# Mutating a nanobody against a mimivirus prolyl 4-hydroxylase

The target is the Fe2OG dioxygenase domain of a putative prolyl 4-hydroxylase from Acanthamoeba polyphaga mimivirus.

Target sequence: NAEDLQVVRYLPNQYYNEHHDSCCDSSKQCSEFIERGGQRILTVLIYLNNEFSDGHTYFPNLNQKFKPKTGDALVFYPLANNSNKCHPYSLHAGMPVTSGEKWIANLWFRE

Starting nanobody, numbered sequentially rather than by an antibody scheme: QVQLQESGGGLVQAGGSLRLSCTTSGFTSSKILLSWFRQAPGEEREFVGAILWSSGRSDYADSVKGRFTISRDNAKNTFYLQMNSLKTEDTAVYYCAKINISLSELLIIARMYWGQGTQVTVSS

Co-folded model of the target and the binder:
């Protein structure tokens, strides 16, 4: 199943802290998230433009940052293989935009 | 080489409808995300909508939700953009595009493969 596409705009100095796309703790909020539609099992993060400075997607546990071309996507697994645990290498952040406007789209597939 | 071809563009009056087709070859049983983008003169390409080939699930940019629908025909390796209630703002070159989501690694940069584009002109 795919969630609705989420389009996000980042203005200069905007960012998004390190996070996982899947819900991997024992909290009530996490249980409700999973009950409503299952876990996120595939993330497609599309760059809708490139007319901005910086604004990479950073994977700290891979020590890598990415800024694909317009229309290209980062595609990755949020969950560890064959488990309900978040993949430690899927931790990621949206690095600050320093000029221009960054437009991305998130497309998540649930189980 | 490039395995996508758009068709069905043309001139249509505002309020009218038009259906674009995109024929692609090289389909596999793996997950493929098929999408439509558009580009008006002097503008950047704008996301319109996408469909996951395996499930048929689709989603759309807010500017076209409720008016545009993506569908597929697995037997013909073709997917469509049905455009209803067209507005002059919908005038653009429309591109279909393909991303192969079959991952052999934890994380990849998926290359978008683009068609040549088809012109849609909406007159008032």
């Amino acid at each position: 199943n795919a969630e609705d596409l989420q389009v996000v705009r980042y203005l200069p100095n905007q960012y998004y802290n390190e996070h996982h796309d899947s819900c991997c703790d024992s909290s009530k909020q996490c249980s409700e998230f999973i009950e409503r539609g299952g876990q996120r099992i595939l993330t497609v993060l599309i760059y809708l433009n490139n007319e901005f400075s910086d604004g990479h997607t950073y994977f700290p546990n891979l020590n890598q940052k990415f800024k694909p071309k317009t229309g290209d996507a980062l595609v990755f697994y949020p969950l560890a293989n064959n488990s309900n645990k978040c993949h430690p290498y899927s931790l990621h952040a949206g690095m600050p935009v320093t000029s221009g406007e960054k437009w991305i789209a998130n497309l998540w597939f649930r189980e | 080489q490039v395995q996508l071809q758009e068709s069905g563009g043309g001139l249509v009056q505002a309020g009218g409808s038009l259906r674009l087709s995109c024929t692609t070859s090289g389909f596999t049983s793996s997950k493929i995300l098929l999408s439509w983008f558009r580009q008006a003169p002097g503008e950047e390409r704008e996301f319109v909508g996408a469909i996951l080939w395996s499930s048929g699930r689709s989603d759309y940019a807010d500017s076209v939700k409720g008016r545009f629908t993506i569908s597929r025909d697995n037997a013909k390796n073709t997917f469509y953009l049905q455009m209803n209630s067209l507005k002059t703002e919908d005038t653009a070159v429309y591109y279909c595009a393909k991303i192969n989501i079959s991952l052999s690694e934890l994380l990849i940069i998926a290359r978008m493969y683009w068609g040549q584009g088809t012109q849609v002109t909406v007159s008032s």

Nothing here has been measured: every structure and every effect on binding is a prediction.

1. For this binder, R57S and L103V together are predicted to hinder binding. In the starting design, R57 in CDR2 only grazes the target's N1 and A2, while L103 in CDR3 rests against the target's Y77. The mutant cannot be placed reliably on the target, so its contacts are unknown and neither mutation can take the blame alone. The starting design stays.

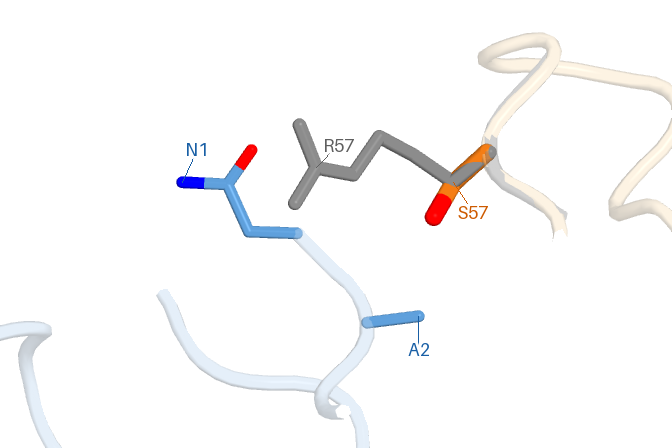
R57S near target residues N1 and A2, with the mutant laid onto the earlier design's pose, the old side chain in gray, the new one in orange and the target's residues in blue. Here and below, any dashes link polar atoms that lie close in one sampled model; the text counts only contacts that most of the models share.

2. In our computational screen, L103I is predicted to strengthen binding. Leucine lies against the target's Y77, whereas isoleucine also reaches V75 and F76, and its backbone makes a hydrogen bond to Y77. The two side chains are the same size, but isoleucine branches closer to the backbone, a shape that seems to fit this hydrophobic stretch better. This mutant becomes the best design so far.

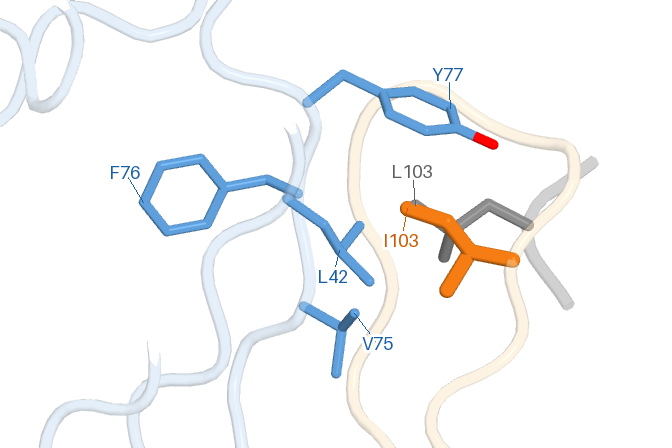
L103I with target residues L42, V75, F76 and Y77.

3. With E105D installed, the nanobody is expected to be an inferior binder. The CDR3 glutamate only brushes the target's Y77, and aspartate keeps its charge on a side chain one carbon shorter. No dependable model of the mutant complex emerges, and so faint an original contact does not explain the loss. E105 is kept.

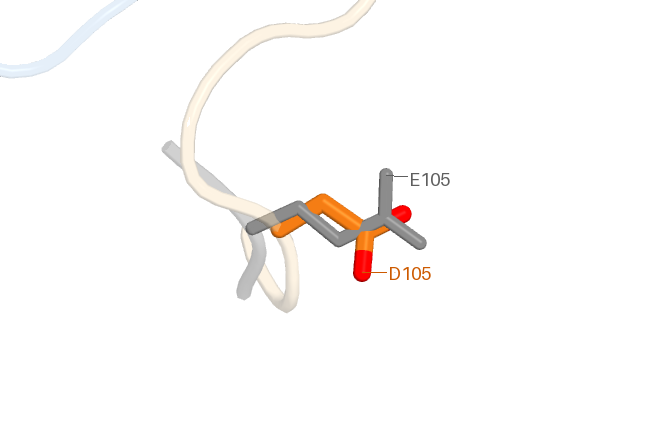
E105D, with no target residue close enough to be drawn.

4. Together, L106N and R111F are predicted to hinder binding severely. In the best design so far, L106 sits against the target's Y77, H87 and Y89 and shares a backbone hydrogen bond with Y77, while R111 leans on the target's D72. The mutant finds no convincing binding position. A polar asparagine may suit the aromatic patch poorly, and phenylalanine removes a positive charge beside an acidic residue, so either change could be responsible. Both are dropped.

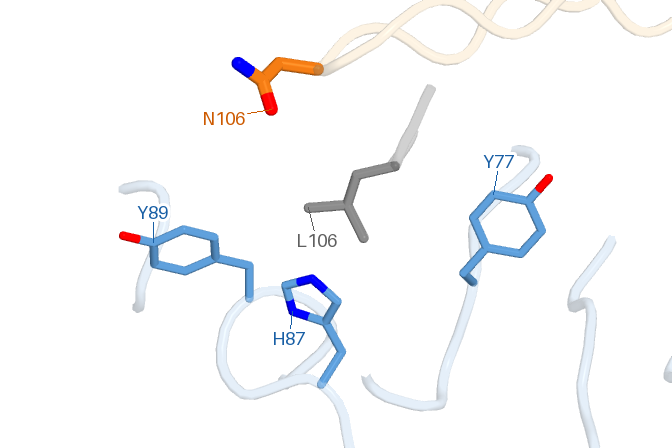
L106N, laid onto the earlier design's pose, with target residues Y77, H87 and Y89.

5. Our screen predicts that L106F strengthens binding. Phenylalanine keeps leucine's contacts with the target's Y77, H87 and Y89, along with the backbone bond, and extends to L62, F76 and S90. The larger ring probably fills this aromatic pocket more completely. Elsewhere, the binder's R57 gains a salt bridge to the target's D4. L106F joins L103I in the best design so far.

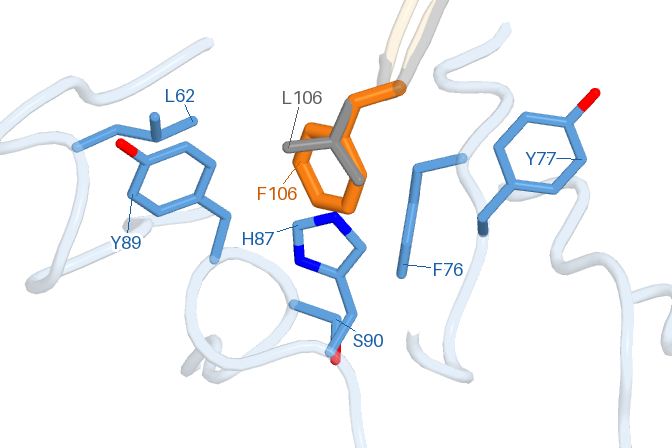
L106F among target residues L62, F76, Y77, H87, Y89 and S90.

6. With F106S in place, the nanobody is expected to prove a far inferior binder. The ring that spans the target's pocket, from L62 and F76 to H87 and Y89, gives way to a small polar side chain, and the modelled complex becomes too uncertain to read. Serine presumably leaves much of that pocket empty. This also makes L106N a plausible contributor to the loss in mutant 4. F106 stays.

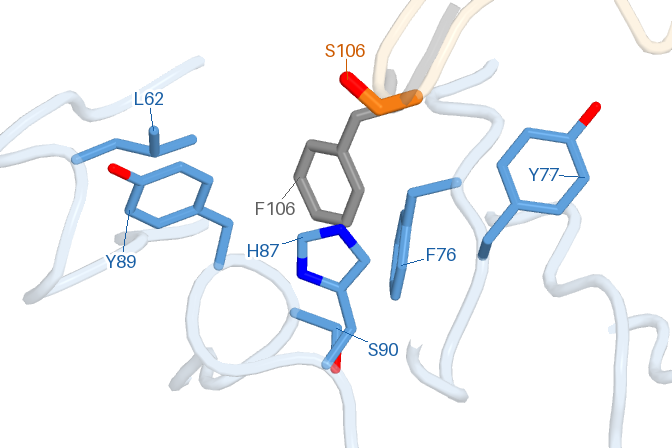
F106S with target residues L62, F76, Y77, H87, Y89 and S90.

7. For this binder, I108V and M112S together are predicted to help binding greatly. Like isoleucine, V108 touches the target's V75 and pairs with it backbone to backbone. S112 keeps methionine's contact with the target's G71 and its backbone bond to D72, and adds a hydrogen bond to the backbone of G71. The binder's R111 also settles against the target's D72, while I99 loses contact with the target's A73 and I103 loses its backbone bond to Y77. Serine's new bond is a tempting explanation, but neither mutation is tested alone, so the credit belongs to the pair. Both are carried forward.

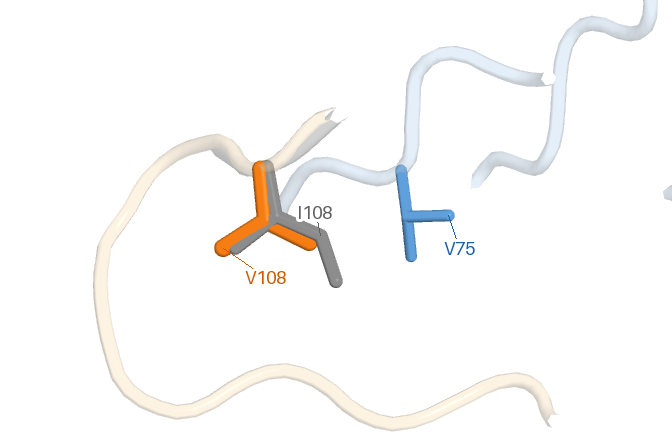
I108V beside target residue V75.

8. In the screen, I103L combined with L107H is predicted to weaken binding sharply. I103 lies across the target's L42, V75, F76 and Y77, and leucine trades that packing for a backbone bond to Y77. The binder's L107 nestles among the target's F59, F66 and F76, where histidine loses F59 and gains a hydrogen bond to Q64. Mutant 2 already favors isoleucine over leucine at 103, and a polar ring among phenylalanines may add to the cost, though its share is unknown. Neither mutation is kept.

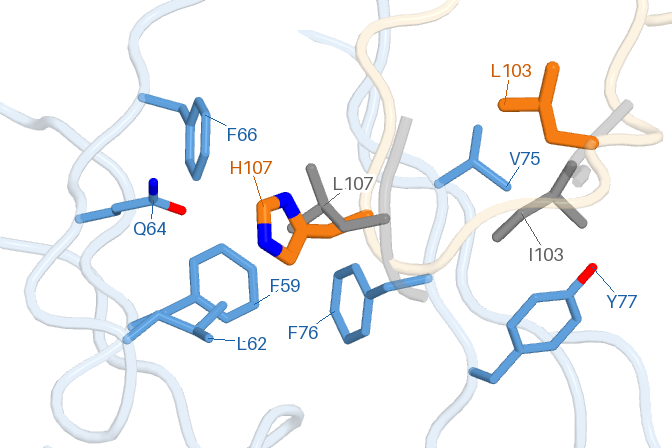
L107H and I103L with target residues F59, L62, Q64, F66, V75, F76 and Y77.

9. Carrying I103V, the nanobody is expected to be a poorer binder. Valine still meets the target's L42, V75 and Y77 but no longer reaches F76, and the binder's V108 slips off the target's V75. Valine branches as isoleucine does but is one carbon smaller. Taken with the leucine comparison, this suggests that the site rewards both early branching and reach. I103 remains.

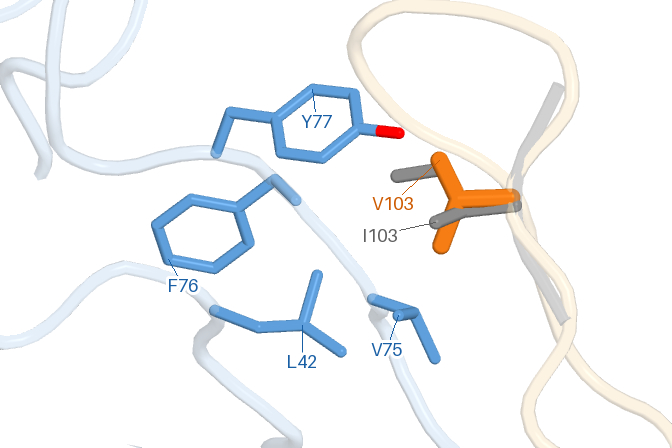
I103V with target residues L42, V75, F76 and Y77.

10. The pair R57S and I109G hinders binding in the model. R57 gives up its packing and salt bridge with the target's D4, and serine instead bonds to the backbone of the target's L5. I109 only skims the surface, and glycine retains just a light touch on the target's A73. The binder's L33, D59 and L107 gain contacts with the target's L5, V7 and L74, respectively, while F106 loses the target's L62. The cost could come from the missing charge pair or from glycine loosening CDR3, and the two cannot be separated here. Both mutations are discarded.

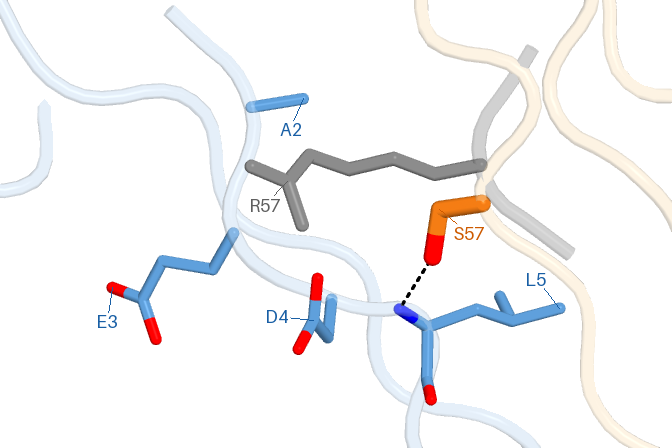
R57S with target residues A2, E3, D4 and L5.

11. Our calculations predict that V108F weakens binding greatly. Locally, little changes: phenylalanine keeps both the backbone bond and the contact with the target's V75. The binder's L107 and I109 even gain contacts with the target's L74 and P68. However, I103 and F106 both lose the target's F76, and K31 in CDR1 loses the target's F109. A likely reading is that the bulky ring shifts its neighbors out of their preferred positions. V108 is retained.

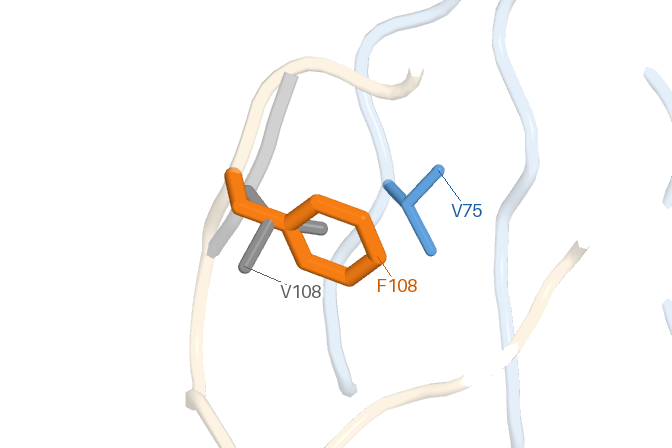
V108F beside target residue V75.

12. With I109Y installed, the nanobody is predicted to be an inferior binder. Where isoleucine makes only glancing contacts, tyrosine presses against the target's P68 and D72 and forms hydrogen bonds to D72 and the backbone of K69. The binder's I103 regains its backbone bond to the target's Y77, and W114 reaches the target's G71. In exchange, the binder's K31, V108 and R111 lose their packing against the target's F109, V75 and D72, respectively. The local gains apparently do not repay the wider rearrangement, and I109 stays.

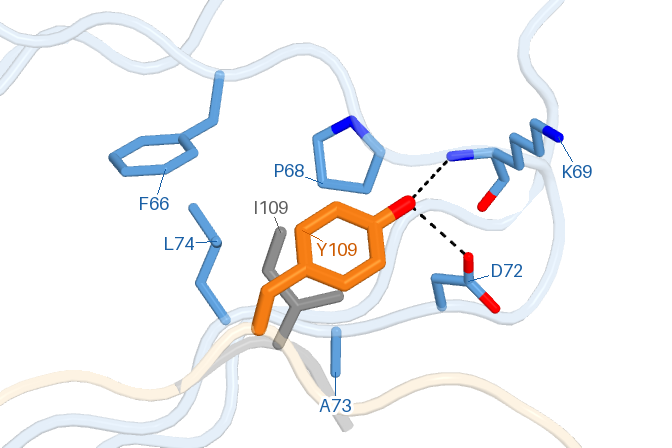
I109Y with target residues F66, P68, K69, D72, A73 and L74.

13. For this binder, A110V is predicted to be roughly binding-neutral. The backbone bond to the target's A73 survives, and valine adds a contact with the target's V75. Meanwhile, the binder's V108 loses its packing on that same residue, and F106 loses the target's F76. The gain and losses seem to cancel, so the best design so far keeps alanine.

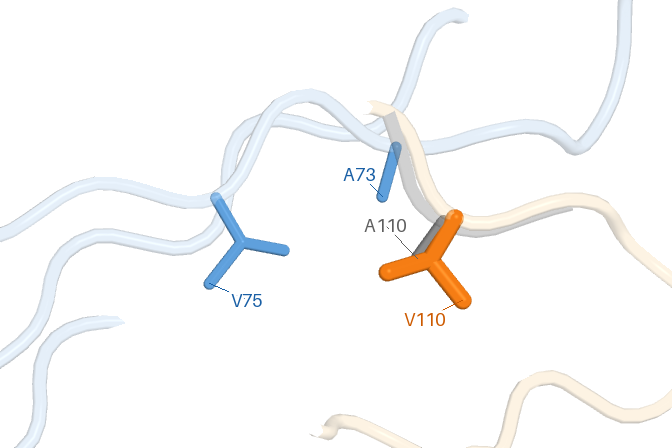
A110V with target residues A73 and V75.

14. In our screen, I109W is predicted to weaken binding. Tryptophan replaces isoleucine's light contacts with packing against the target's P68 and D72 and a hydrogen bond to D72. The binder's F37, I103 and L107 pick up interactions too. As with tyrosine, though, K31 loses the target's F109 and V108 loses its packing on the target's V75. Both large aromatics add local contacts yet fare worse, perhaps because making room for them disturbs the overall fit. The mutation is set aside.

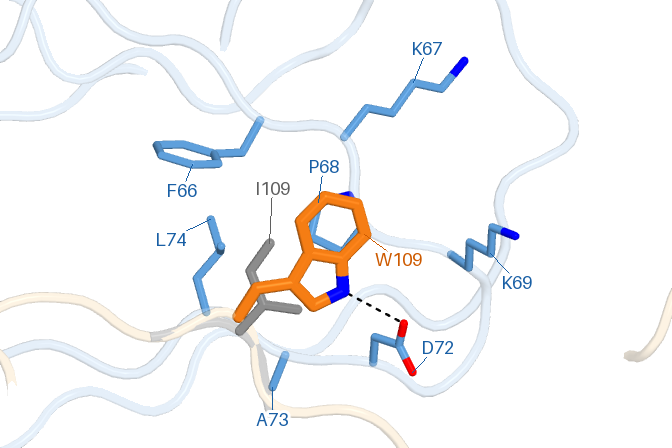
I109W with target residues F66, K67, P68, K69, D72, A73 and L74.

15. With K31W and S112Q installed, the nanobody is expected to be a much poorer binder. K31 lies along the target's L42 and F109, whereas tryptophan keeps only F109. Glutamine reproduces serine's interactions with the target's G71 and D72, although the neighboring binder residue R111 loses its contact with D72. These modest changes do not fully explain so large a drop. Both new side chains are bulkier, and either could be at fault, so K31 and S112 remain.

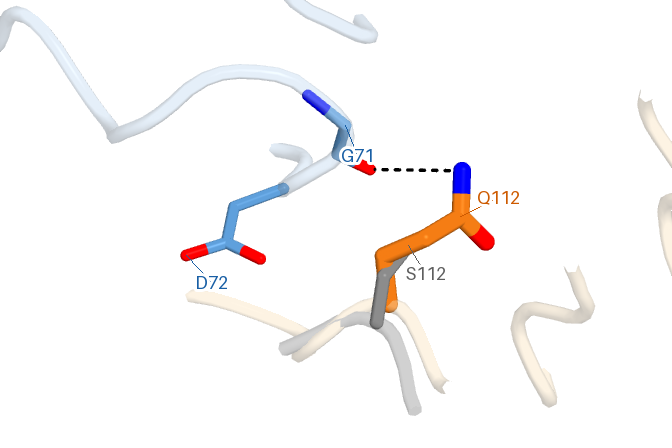
S112Q with target residues G71 and D72.

16. L52V is about binding-neutral in the model. This CDR2 leucine touches the target's L107 and F109, and the shorter valine keeps only the target's L107. Its contact with the target's F109 therefore appears to contribute little. With no clear gain, L52 is kept.

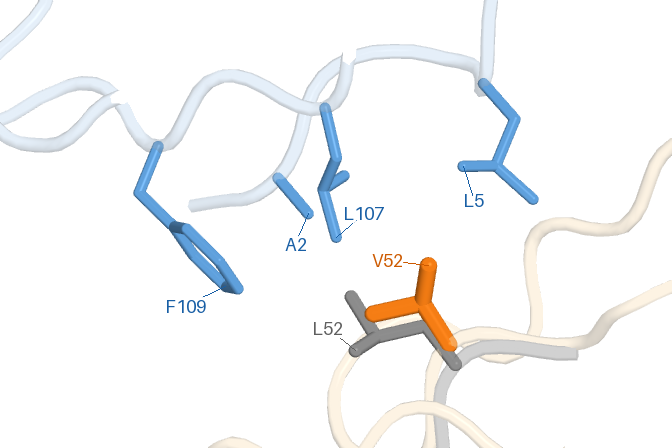
L52V with target residues A2, L5, L107 and F109.

The best design overall is mutant 7, which carries L103I, L106F, I108V and M112S. It is predicted to bind far better than the starting nanobody, and its interface is modelled with confidence.

Final sequence: QVQLQESGGGLVQAGGSLRLSCTTSGFTSSKILLSWFRQAPGEEREFVGAILWSSGRSDYADSVKGRFTISRDNAKNTFYLQMNSLKTEDTAVYYCAKINISISEFLVIARSYWGQGTQVTVSS

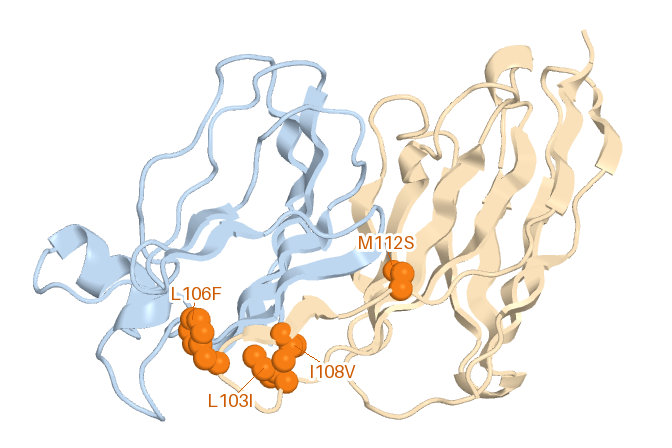
The whole final complex, with the target in pale blue, the binder in pale orange and the side chains that differ from the start as orange spheres.

Against this target, the predictions favor a CDR3 that runs alongside the target's G71 to Y77 stretch. Binder positions 106, 108 and 110 pair backbone to backbone with the target's Y77, V75 and A73, and hydrophobic side chains anchor the loop. Position 103 does best with isoleucine, which covers the target's L42, V75, F76 and Y77. Position 106 prefers phenylalanine in the pocket lined by the target's L62, F76, Y77, H87 and Y89. Leucine at 107 sits among the target's F59, F66 and F76.

Further along the binder, the predictions favor compact residues: valine at 108 together with serine at 112, which hydrogen bonds to the target's G71. Isoleucine at 109 does better than the large aromatics despite its faint contacts, and position 110 accepts alanine or valine. Outside CDR3, position 52 accepts leucine or valine. K31, against the target's L42 and F109, and R57, paired with the target's D4, seem worth keeping, although each is only changed alongside another mutation.

The predictions argue against a small polar residue at binder position 106, leucine or valine at 103, aspartate at 105 and large aromatic rings at 108 or 109. With less certainty, they also disfavor histidine at 107 and glycine at 109. Added bulk is predicted to pay at 106, where a pocket appears ready to receive it, but brings no gain at the other positions tried.